# Designing a minibinder for a bacterial DUF5615 domain-containing protein

Target sequence: MKFLLDMGVGQSTAAFLRDRGHDAVHLRERGLQRLPDEEIIEEAQKEGRIILTHDLDFGRLIALSRKRLPSVITLRLDNMQATNVNHYVIEVLAQFSSALEAGALVSVNERAIRVRHLPIE

Starting binder: NPRREAWENTDIALDMLEEFAAFVREVRKRGLSAERLRRVLERQRERSLARRYRELLAQGFSPARARRTTAMAREAISEQIDRVVARAQ

Computed backbone of the complex, before any changes:
């Protein structure tokens, strides 16, 4: 699967995903760390990437846009250290890869994974 | 924690938008004119916002926080109404 990781997620998580055979890039690796959220969404959509983020705004912007893609995984974890993040990301991908390919907002915290299907019309 | 409040408020607004979208799908089956469709949707928006505001107060939200949460949802739902009505014209 293809991913775009924002500044709220560690670059080592991008490397972890690449080691597992995914096409993952981090905003810092692309020199895109200053882009507004709307332009990050356009970049992800253009390249067919799932956004992996700690930021609340991506899901809201996509929901309001009525777009089916990009899918967003929002990490709402207290511990954002890479080893903890990587554990939750693997769980999300194991359970919801089909939903993420079809278009979904996935929100993850320590208690639950929540999935909202896109578009929200 | 300000970050946690923001996540909760966004989550609540997305839930309300999703619920409202389901209502829109059912109402569109009625084949209403754009004018009548807007009135029905706006009435439902106000009902949903008032109900959620009361629920948030009952859950222990302060009035200020409940207003912020419902204001965010109002904006999202109002944009959806505009788009839906425009397509009906």
């Amino acid at each position: 699967m293809k991913f775009l990781l924002d500044m709220g997620v560690g670059q080592s998580t991008a490397a972890f995903l690449r080691d597992r055979g995914h096409d993952a890039v981090h905003l810092r690796e692309r020199g895109l760390q200053r882009l507004p959220d709307e332009e990050i969404i356009e970049e992800a959509q253009k390249e067919g990437r799932i956004i992996l983020t700690h930021d609340l705004d991506f899901g809201r912007l996509i929901a309001l846009s009525r777009k089916r893609l990009p899918s967003v995984i929002t990490l709402r974890l207290d511990n954002m250290q890479a080893t903890n993040v990587n554990h939750y990301v693997i769980e999300v991908l194991a359970q919801f890869s089909s939903a993420l390919e079809a278009g979904a907002l996935v929100s993850v915290n320590e208690r639950a994974i929540r999935v909202r299907h896109l578009p929200i019309e | 924690n300000p970050r946690r409040e923001a996540w909760e408020n966004t989550d609540i607004a997305l839930d309300m938008l999703e619920e409202f979208a389901a209502f829109v799908r059912e109402v569109r089956k009625r084949g209403l004119s754009a004018e009548r469709l807007r009135r029905v949707l706006e009435r439902q928006r106000e009902r949903s916002l008032a109900r959620r505001y009361r629920e948030l107060l009952a859950q222990g939200f302060s009035p200020a926080r409940a207003r912020r949460t419902t204001a965010m949802a109002r904006e999202a739902i109002s944009e959806q109404i505009d788009r839906v009505v425009a397509r009906a014209q």

Nothing here was measured in a lab: every structure and every outcome is a computer prediction.

## Design 1

Q: Would L17A/E18A/E79Q be predicted to mature the starting binder's affinity?

A: No, it erodes predicted affinity. The mutations trim Leu17 and Glu18 in the binder's helix 1 and neutralize Glu79 in helix 3. Neither sequence docks convincingly, so no contacts can explain the decline. The start remains the running best.

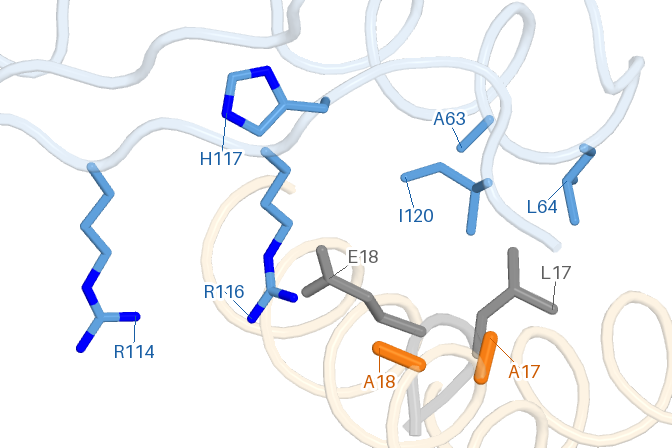
L17A/E18A near target Leu64, Arg116 and Ile120, with old side chains gray, new ones orange and target residues blue. Only one of the repeated predictions is pictured each time, with dashes for its possible hydrogen bonds; the discussion ignores those that don't recur across predictions.

## Design 2

Q: I need a binder at least as good as the running best. Does R4L/D15K clear that bar?

A: No, it is predicted to fall short. In the binder's helix 1, Arg4 loses its positive charge and Asp15 turns from negative to positive. There is still no reliable pose from which to read a cause, and both mutations are dropped.

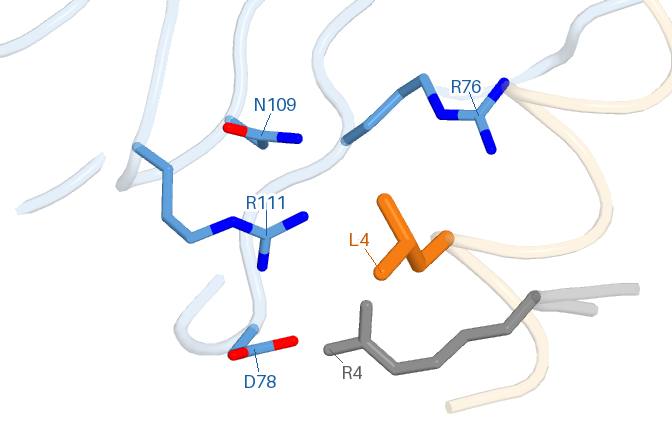
R4L near target Arg76, Asp78, Asn109 and Arg111.

## Design 3

Q: What's the binding verdict on Q80F/V84H?

A: Favorable: stronger predicted binding. A credible pose now emerges. On the binder's helix 3, Phe80 lies against target Arg66 and Glu121, while His84 touches Arg66 and hydrogen-bonds to it. Rings suit arginine's long stem and flat tip, which may explain the gain, though the two mutations share the credit. This becomes the running best.

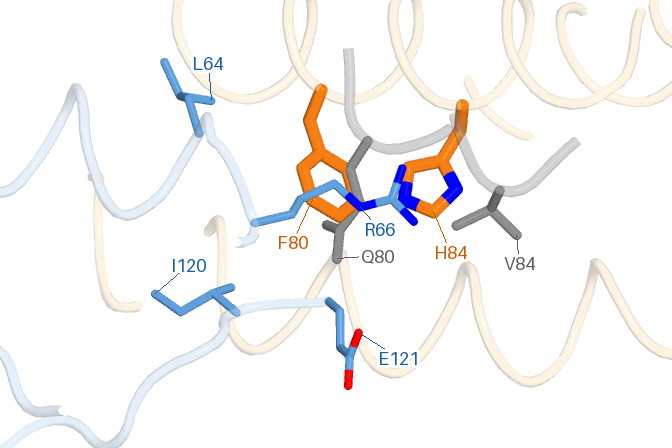
Q80F/V84H near target Leu64, Arg66, Ile120 and Glu121.

## Design 4

Q: If you tried W7E, what outcome for binding would you anticipate?

A: A large predicted improvement. In helix 1, binder Trp7 rested on target His54, Leu56 and Arg76, and Glu7 keeps the last two contacts. Binder Arg3 now reaches target Leu56 and hydrogen-bonds to the backbone of Leu75, while binder Arg87 slips off target Arg66.

The slimmer glutamate probably leaves room for Arg3. Its charge may also suit the nearby target arginine, although no salt bridge appears. W7E is carried forward.

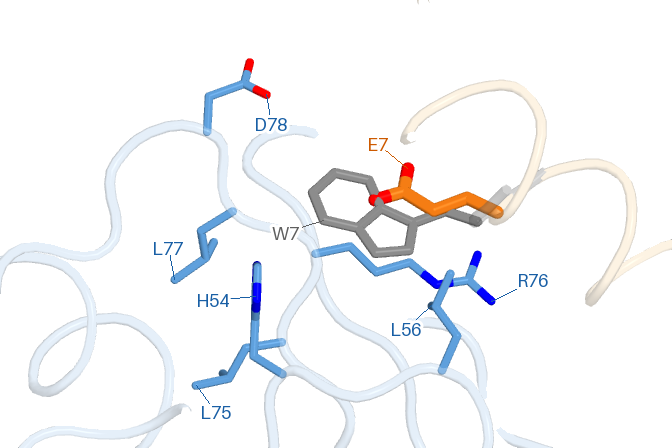
W7E near target His54, Leu56, Leu75 and Arg76.

## Design 5

Q: Would R25Q/R36E/E79I count as affinity-maturing?

A: Yes, it matures predicted affinity. Binder Gln25, in helix 1, keeps the hydrogen bond Arg25 made to the backbone of target Glu121. Position 36, in helix 2, stays clear of the target either way. Ile79, in helix 3, meets target Leu64 as Glu79 did, but offers that greasy side chain a nonpolar partner.

Binder Met72 also gains contact with target Arg60, while binder Ala21 eases away from target Glu121. The better match at Leu64 is a plausible cause, but no mutation is isolated. All three join the running best.

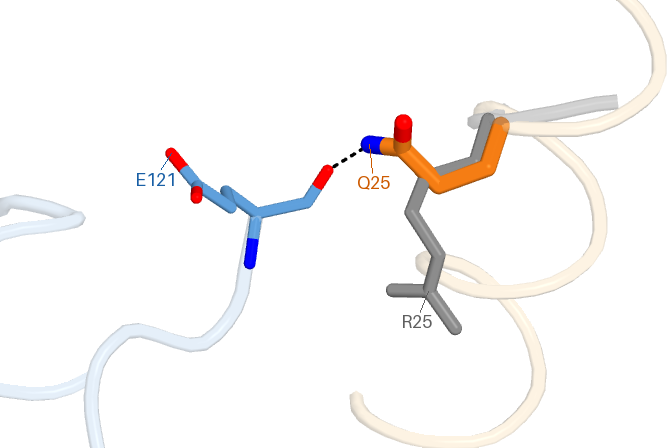
R25Q beside target Glu121.

## Design 6

Q: Does L17Q/I79M at least match the running best?

A: No, it is predicted to fall far short, and the pose becomes unreliable. Binder Leu17 covered target Leu64 and Ile120, and binder Ile79 met Leu64 from the other contacting helix. A polar glutamine and a more flexible methionine may loosen this hydrophobic cluster. Neither is kept.

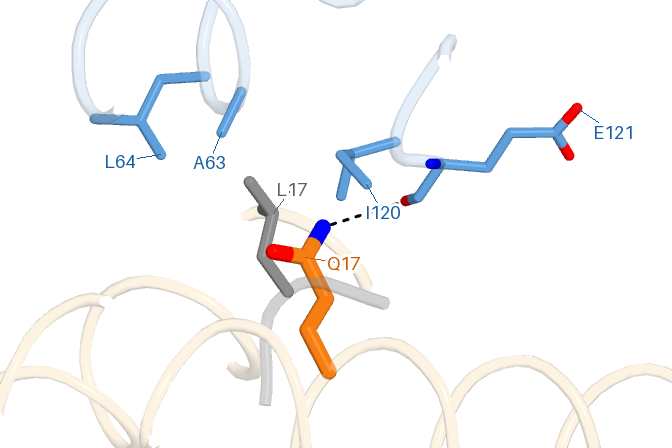
L17Q near target Ala63, Leu64, Ile120 and Glu121.

## Design 7

Q: What's the verdict on N9D?

A: Unfavorable: weaker predicted binding. Neither asparagine nor aspartate at this helix 1 position holds a lasting contact with the target. Binder Leu17 loses touch with target Leu64, hinting at a shift in the helix, but the contacts do not show why. Asn9 stays.

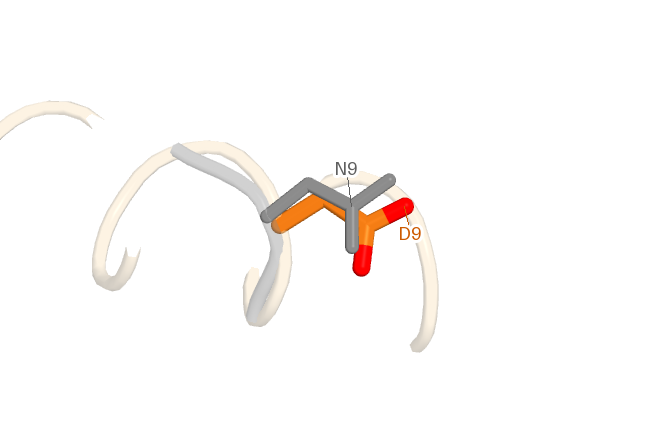
N9D, with no target residue close enough to be drawn.

## Design 8

Q: What would you anticipate from A21I/I79R?

A: A large predicted decline, with no dependable pose. Binder Ala21, in helix 1, only grazed target Ile120 and Glu121, and a branched isoleucine may crowd that spot. Arginine at binder position 79 would put a charge where isoleucine met target Leu64. Either could be responsible, and both are discarded.

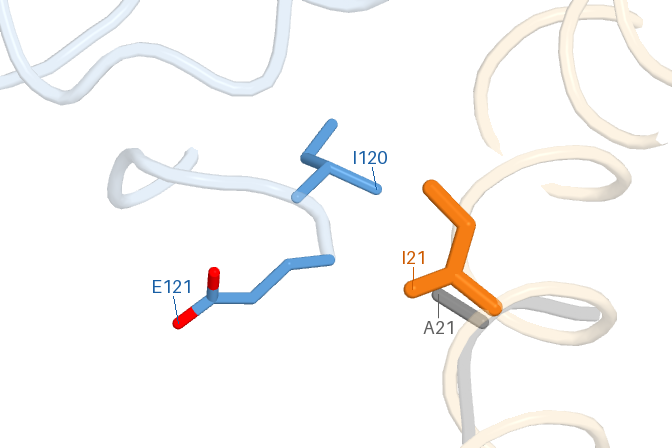
A21I laid onto the running best's pose, near target Ile120 and Glu121.

## Design 9

Q: Would L14E/R83M be considered affinity-maturing?

A: No, it sharply erodes predicted affinity, and the binder no longer docks convincingly. Binder Leu14, in helix 1, lay against target Arg116. Glutamate might seem a natural partner for arginine, but it gives up nonpolar surface. In helix 3, methionine cannot reproduce the hydrogen bond from Arg83's side chain to the backbone of target Leu64. The two effects cannot be separated, and neither mutation is retained.

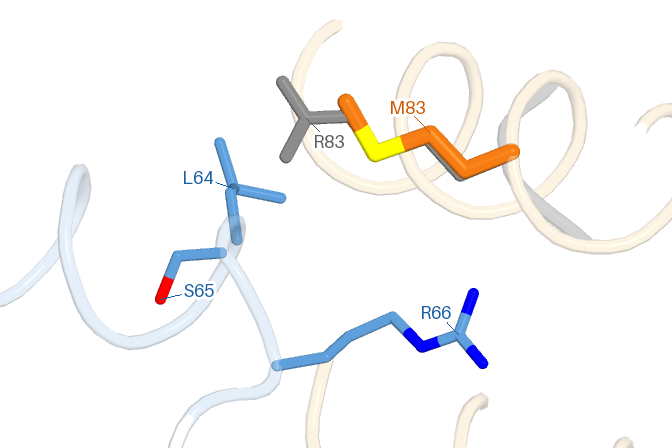
R83M laid onto the running best's pose, near target Leu64, Ser65 and Arg66.

## Design 10

Q: I need to equal or beat the running best. Does E7W/L14F/Q25R clear that bar?

A: No, it is predicted to miss by a wide margin. All three mutations lie in helix 1. Binder Phe14 extends beyond target Arg116 to Gly59, Arg60, Ala63 and Leu105. Binder Trp7 keeps target Leu56 and Arg76 and adds a backbone hydrogen bond to the latter.

However, binder Arg25 merely brushes target Glu121, and binder Arg3 loses its hydrogen bonds to target His54 and its contact with Leu56. That fits the inference from design 4 that tryptophan crowds Arg3. The running best stands.

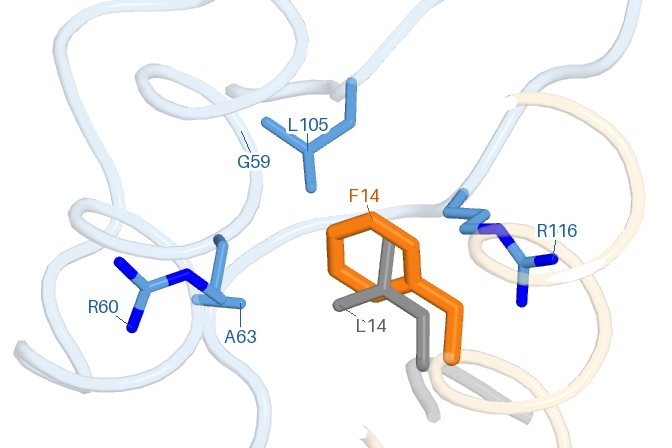
L14F near target Gly59, Arg60, Ala63, Leu105 and Arg116.

## Design 11

Q: What's the binding verdict on L14F alone?

A: Unfavorable: predicted binding weakens. The ring again spreads across target Gly59, Arg60, Ala63, Leu105 and Arg116, but binder Leu17 loses target Leu64 and binder Met72 loses target Arg60. The extra bulk may prop the surfaces apart, so Leu14 stays. The decline is smaller than in design 10, suggesting that the other mutations there added to the cost.

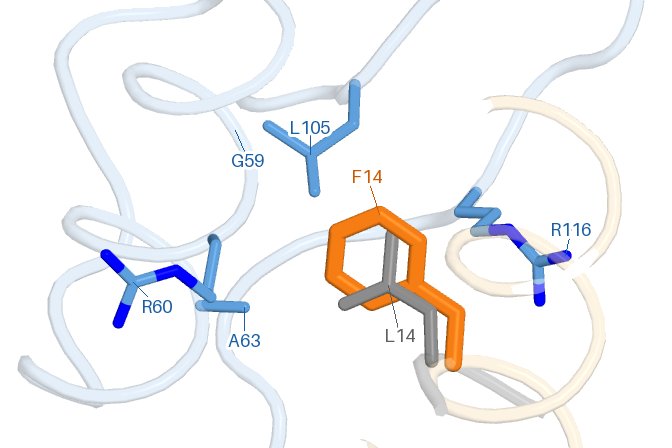
L14F on its own, near target Gly59, Arg60, Ala63, Leu105 and Arg116.

## Design 12

Q: If you tried N9D/F80L/H84V, what would you expect?

A: A steep decline in predicted binding. Binder Asp9 again stays off the target. Binder Leu80 preserves the contacts with target Arg66 and Glu121, but Val84 hardly reaches Arg66. Binder Arg83 picks up target Ser65 and Arg66, and binder Ala21 meets Glu121. Meanwhile, binder Arg3 loses a hydrogen bond to target His54, and binder Leu17 leaves target Leu64.

N9D alone costs less, so removing the two rings probably matters, though their shares are unknown. Nothing is carried forward.

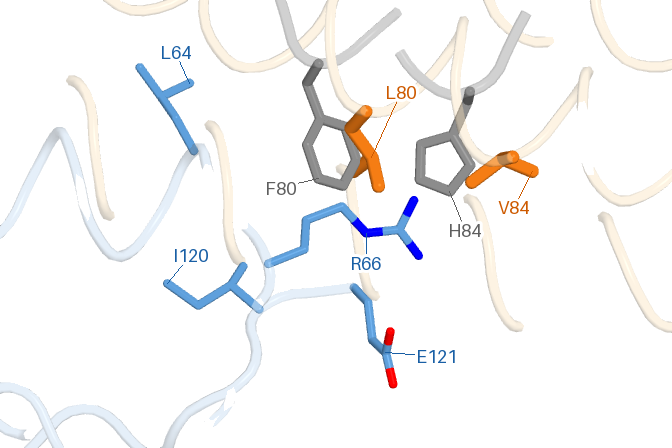
F80L/H84V near target Leu64, Arg66, Ile120 and Glu121.

## Design 13

Q: Would R3M/R83V mature affinity?

A: No, predicted affinity drops heavily. Near the start of helix 1, binder Arg3 hydrogen-bonded to target His54 and the backbones of His54 and Leu75, and rested against His54 and Leu56. Methionine is long but lacks arginine's hydrogen-bond donors, and it holds none of these contacts. Binder Val83 touches target Arg66 but gives up the bond to Leu64's backbone. Losing polar anchors on both helices likely explains the drop, and both arginines stay.

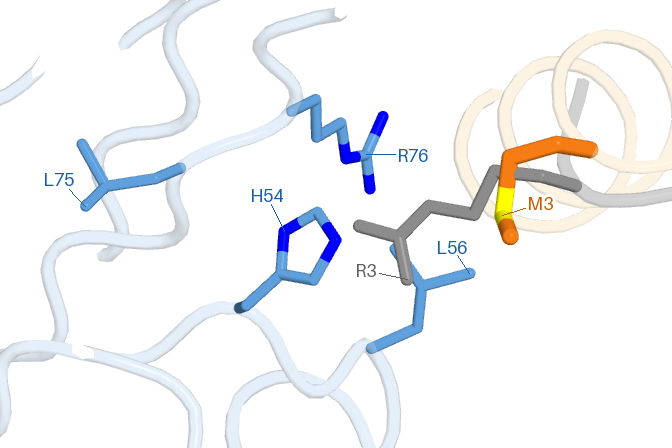
R3M near target His54, Leu56, Leu75 and Arg76.

## Design 14

Q: Is R3V/M72L/R87H at least as good as the running best?

A: No, it is predicted to be far weaker. The helix 3 mutations look benign: binder Leu72 still meets target Arg60, and His87 replaces a like-charge encounter with target Arg66 by a hydrogen bond. Binder Ala21 also gains target Glu121. But binder Val3 has no steady hold on the target, making the loss of Arg3 the likeliest cause. The set is dropped.

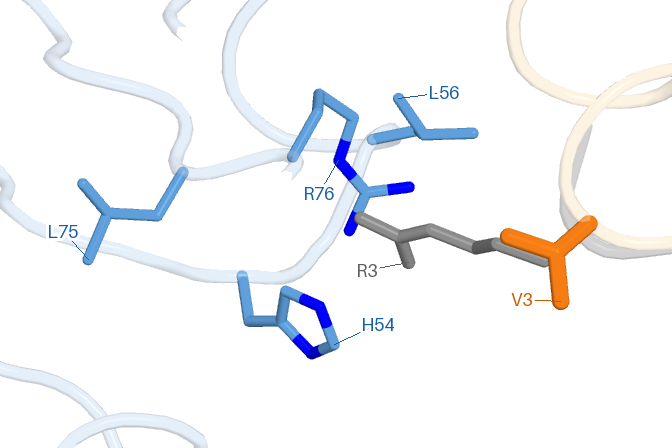
R3V near target His54, Leu56, Leu75 and Arg76.

## Design 15

Q: What's the verdict on L14A/A76Q?

A: Unfavorable: much weaker predicted binding, without a trustworthy pose. Alanine at binder position 14 removes most of the side chain that met target Arg116. In helix 3, Ala76 sat against target Leu64, where glutamine may be too large and polar. One mutation could leave a gap and the other cause crowding. Neither is adopted.

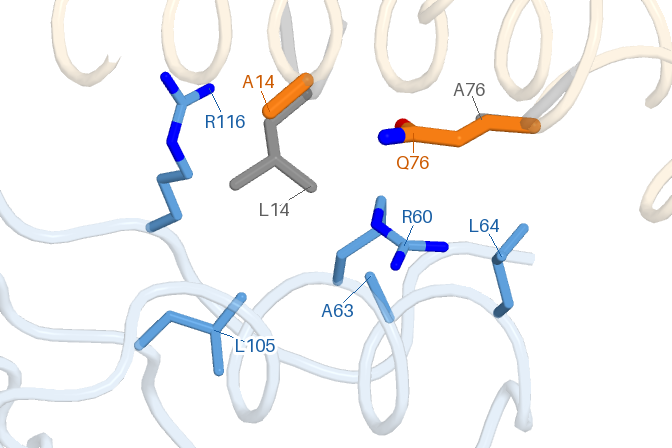
L14A/A76Q laid onto the running best's pose, near target Arg60, Ala63, Leu64, Leu105 and Arg116.

## Design 16

Q: What outcome would you anticipate for E18N/R83V/R87Q?

A: A large predicted decline, and the pose is no longer credible. Binder Glu18, in helix 1, formed a salt bridge with target Arg116 and also touched Ile120, whereas asparagine is shorter and uncharged. Binder Val83 cannot supply the side-chain hydrogen bond to target Leu64. Binder Gln87 could ease repulsion from target Arg66, but any benefit is outweighed. The running best is unchanged.

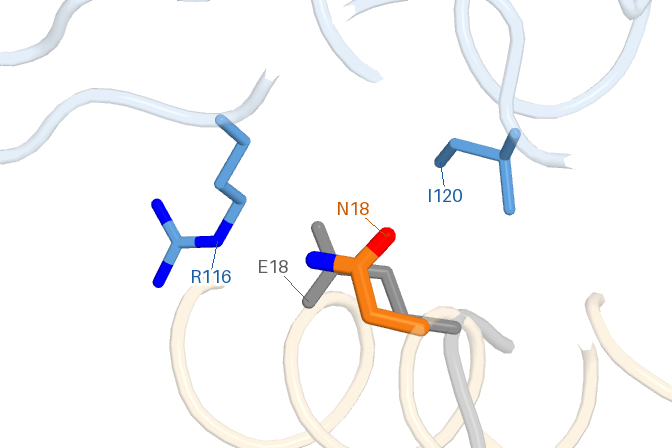
E18N near target Arg116 and Ile120.

## Design 17

Q: Would E7D/R87K be considered an affinity-maturing change?

A: No, it greatly erodes predicted affinity, although both mutations conserve charge. Binder Asp7 keeps target Leu56 and Arg76 and even forms a salt bridge with Arg76. Binder Lys87 remains near the like charge of target Arg66 but no longer rests against it.

Elsewhere, binder Arg3 loses target Leu56 and Leu75, and binder Leu17 loses target Leu64. The shorter acid may pull helix 1 out of position, though the lysine could also contribute. Both are set aside.

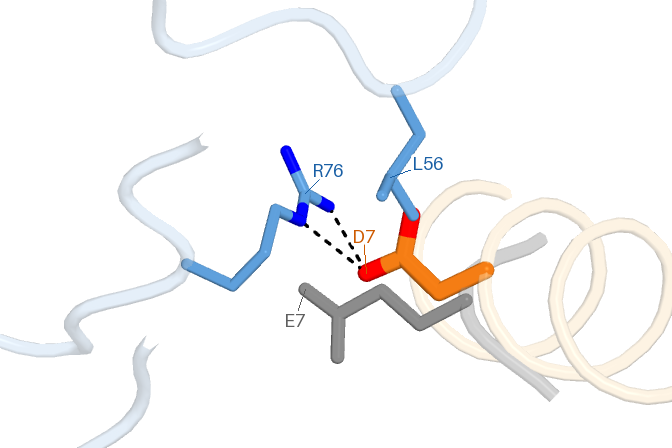
E7D near target Leu56 and Arg76.

## Design 18

Q: I need a binder no weaker than the running best. Does R3A/E18N qualify?

A: No, it is predicted to fall well short, with no convincing pose. Alanine cannot make binder Arg3's hydrogen bonds to target His54 and Leu75, and asparagine cannot make binder Glu18's salt bridge to target Arg116. Helix 1 probably loses its grip at two separate points, and neither mutation is kept.

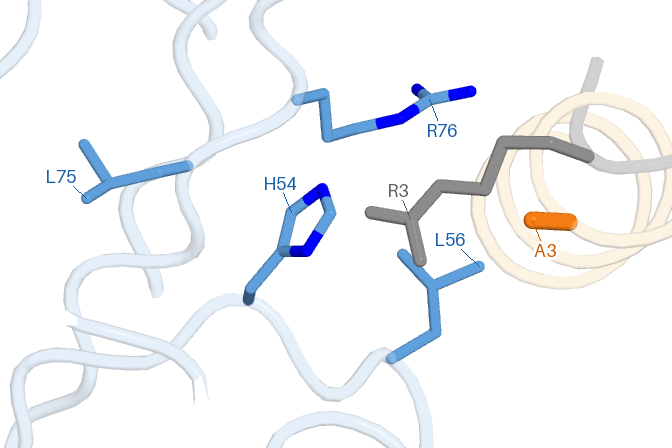
R3A near target His54, Leu56, Leu75 and Arg76.

## Design 19

Q: What's the binding verdict on L17E/E18L?

A: Unfavorable: far weaker predicted binding, and the docking becomes uncertain. The mutations swap two neighbors in the binder's helix 1. An acid would now face the nonpolar Leu64 and Ile120 of the target, while leucine replaces the salt-bridge partner of target Arg116. The composition is unchanged, but each side chain appears mismatched to its surroundings. The swap is rejected.

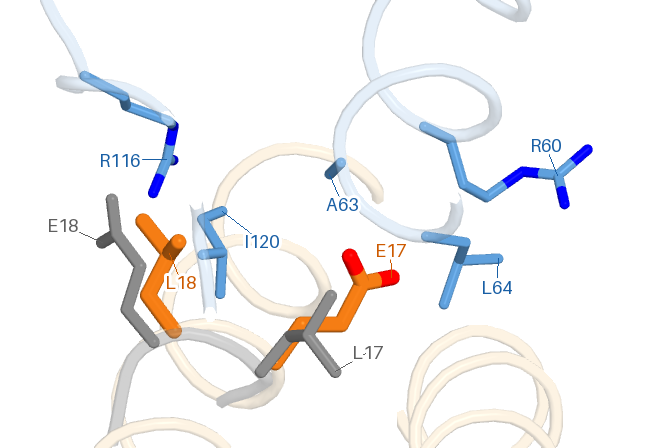
L17E/E18L laid onto the running best's pose, near target Arg60, Ala63, Leu64, Arg116 and Ile120.

## What the target wants from a binder

The overall best is design 5, carrying W7E/R25Q/R36E/E79I/Q80F/V84H. It has a confidently modelled interface and is predicted to bind far better than the start.

Final binder: NPRREAEENTDIALDMLEEFAAFVQEVRKRGLSAEELRRVLERQRERSLARRYRELLAQGFSPARARRTTAMAREAISIFIDRHVARAQ

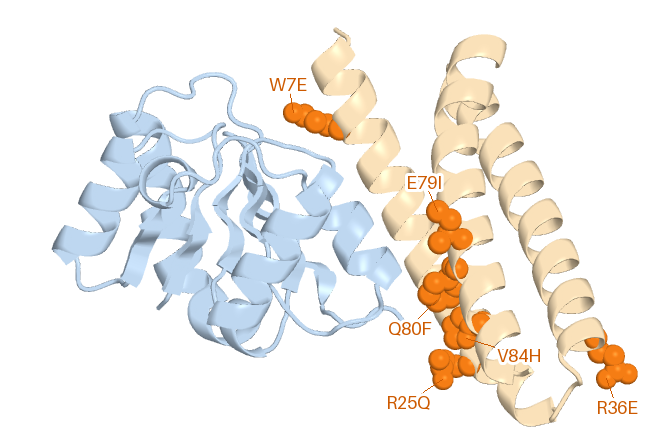
The final complex, with the target pale blue, the binder pale orange and side chains that differ from the start shown as orange spheres.

The predictions favor a binder that engages this target through helices 1 and 3. At the start of helix 1, they favor Arg3, which hydrogen-bonds to target His54 and Leu75, together with Glu7 against target Leu56 and Arg76. Farther along, acids meet the target's arginines: binder Asp11 pairs with Arg76 and Arg116, Asp15 with Arg114 and Arg116, and Glu18 with Arg116. Binder Leu14 supplies a medium-sized nonpolar contact with target Arg116, and binder Gln25 bonds to the backbone of target Glu121.

Around target Leu64, the predictions favor nonpolar side chains of fitting size, namely binder Leu17, Ala76 and Ile79, with Arg83 bonding to Leu64's backbone. Nearby, binder Met72 meets target Arg60, and the rings of binder Phe80 and His84 lie against target Arg66.

They disfavor aromatic bulk at binder positions 7 and 14, aspartate at 9, polar or charged groups facing target Leu64's side chain, and removal of binder Arg3, Glu18 or Arg83. Only W7E, N9D and L14F were tested singly, so the other preferences are inferred from combined mutations or modelled contacts. A new contact is not enough to improve predicted binding if the established ones loosen around it.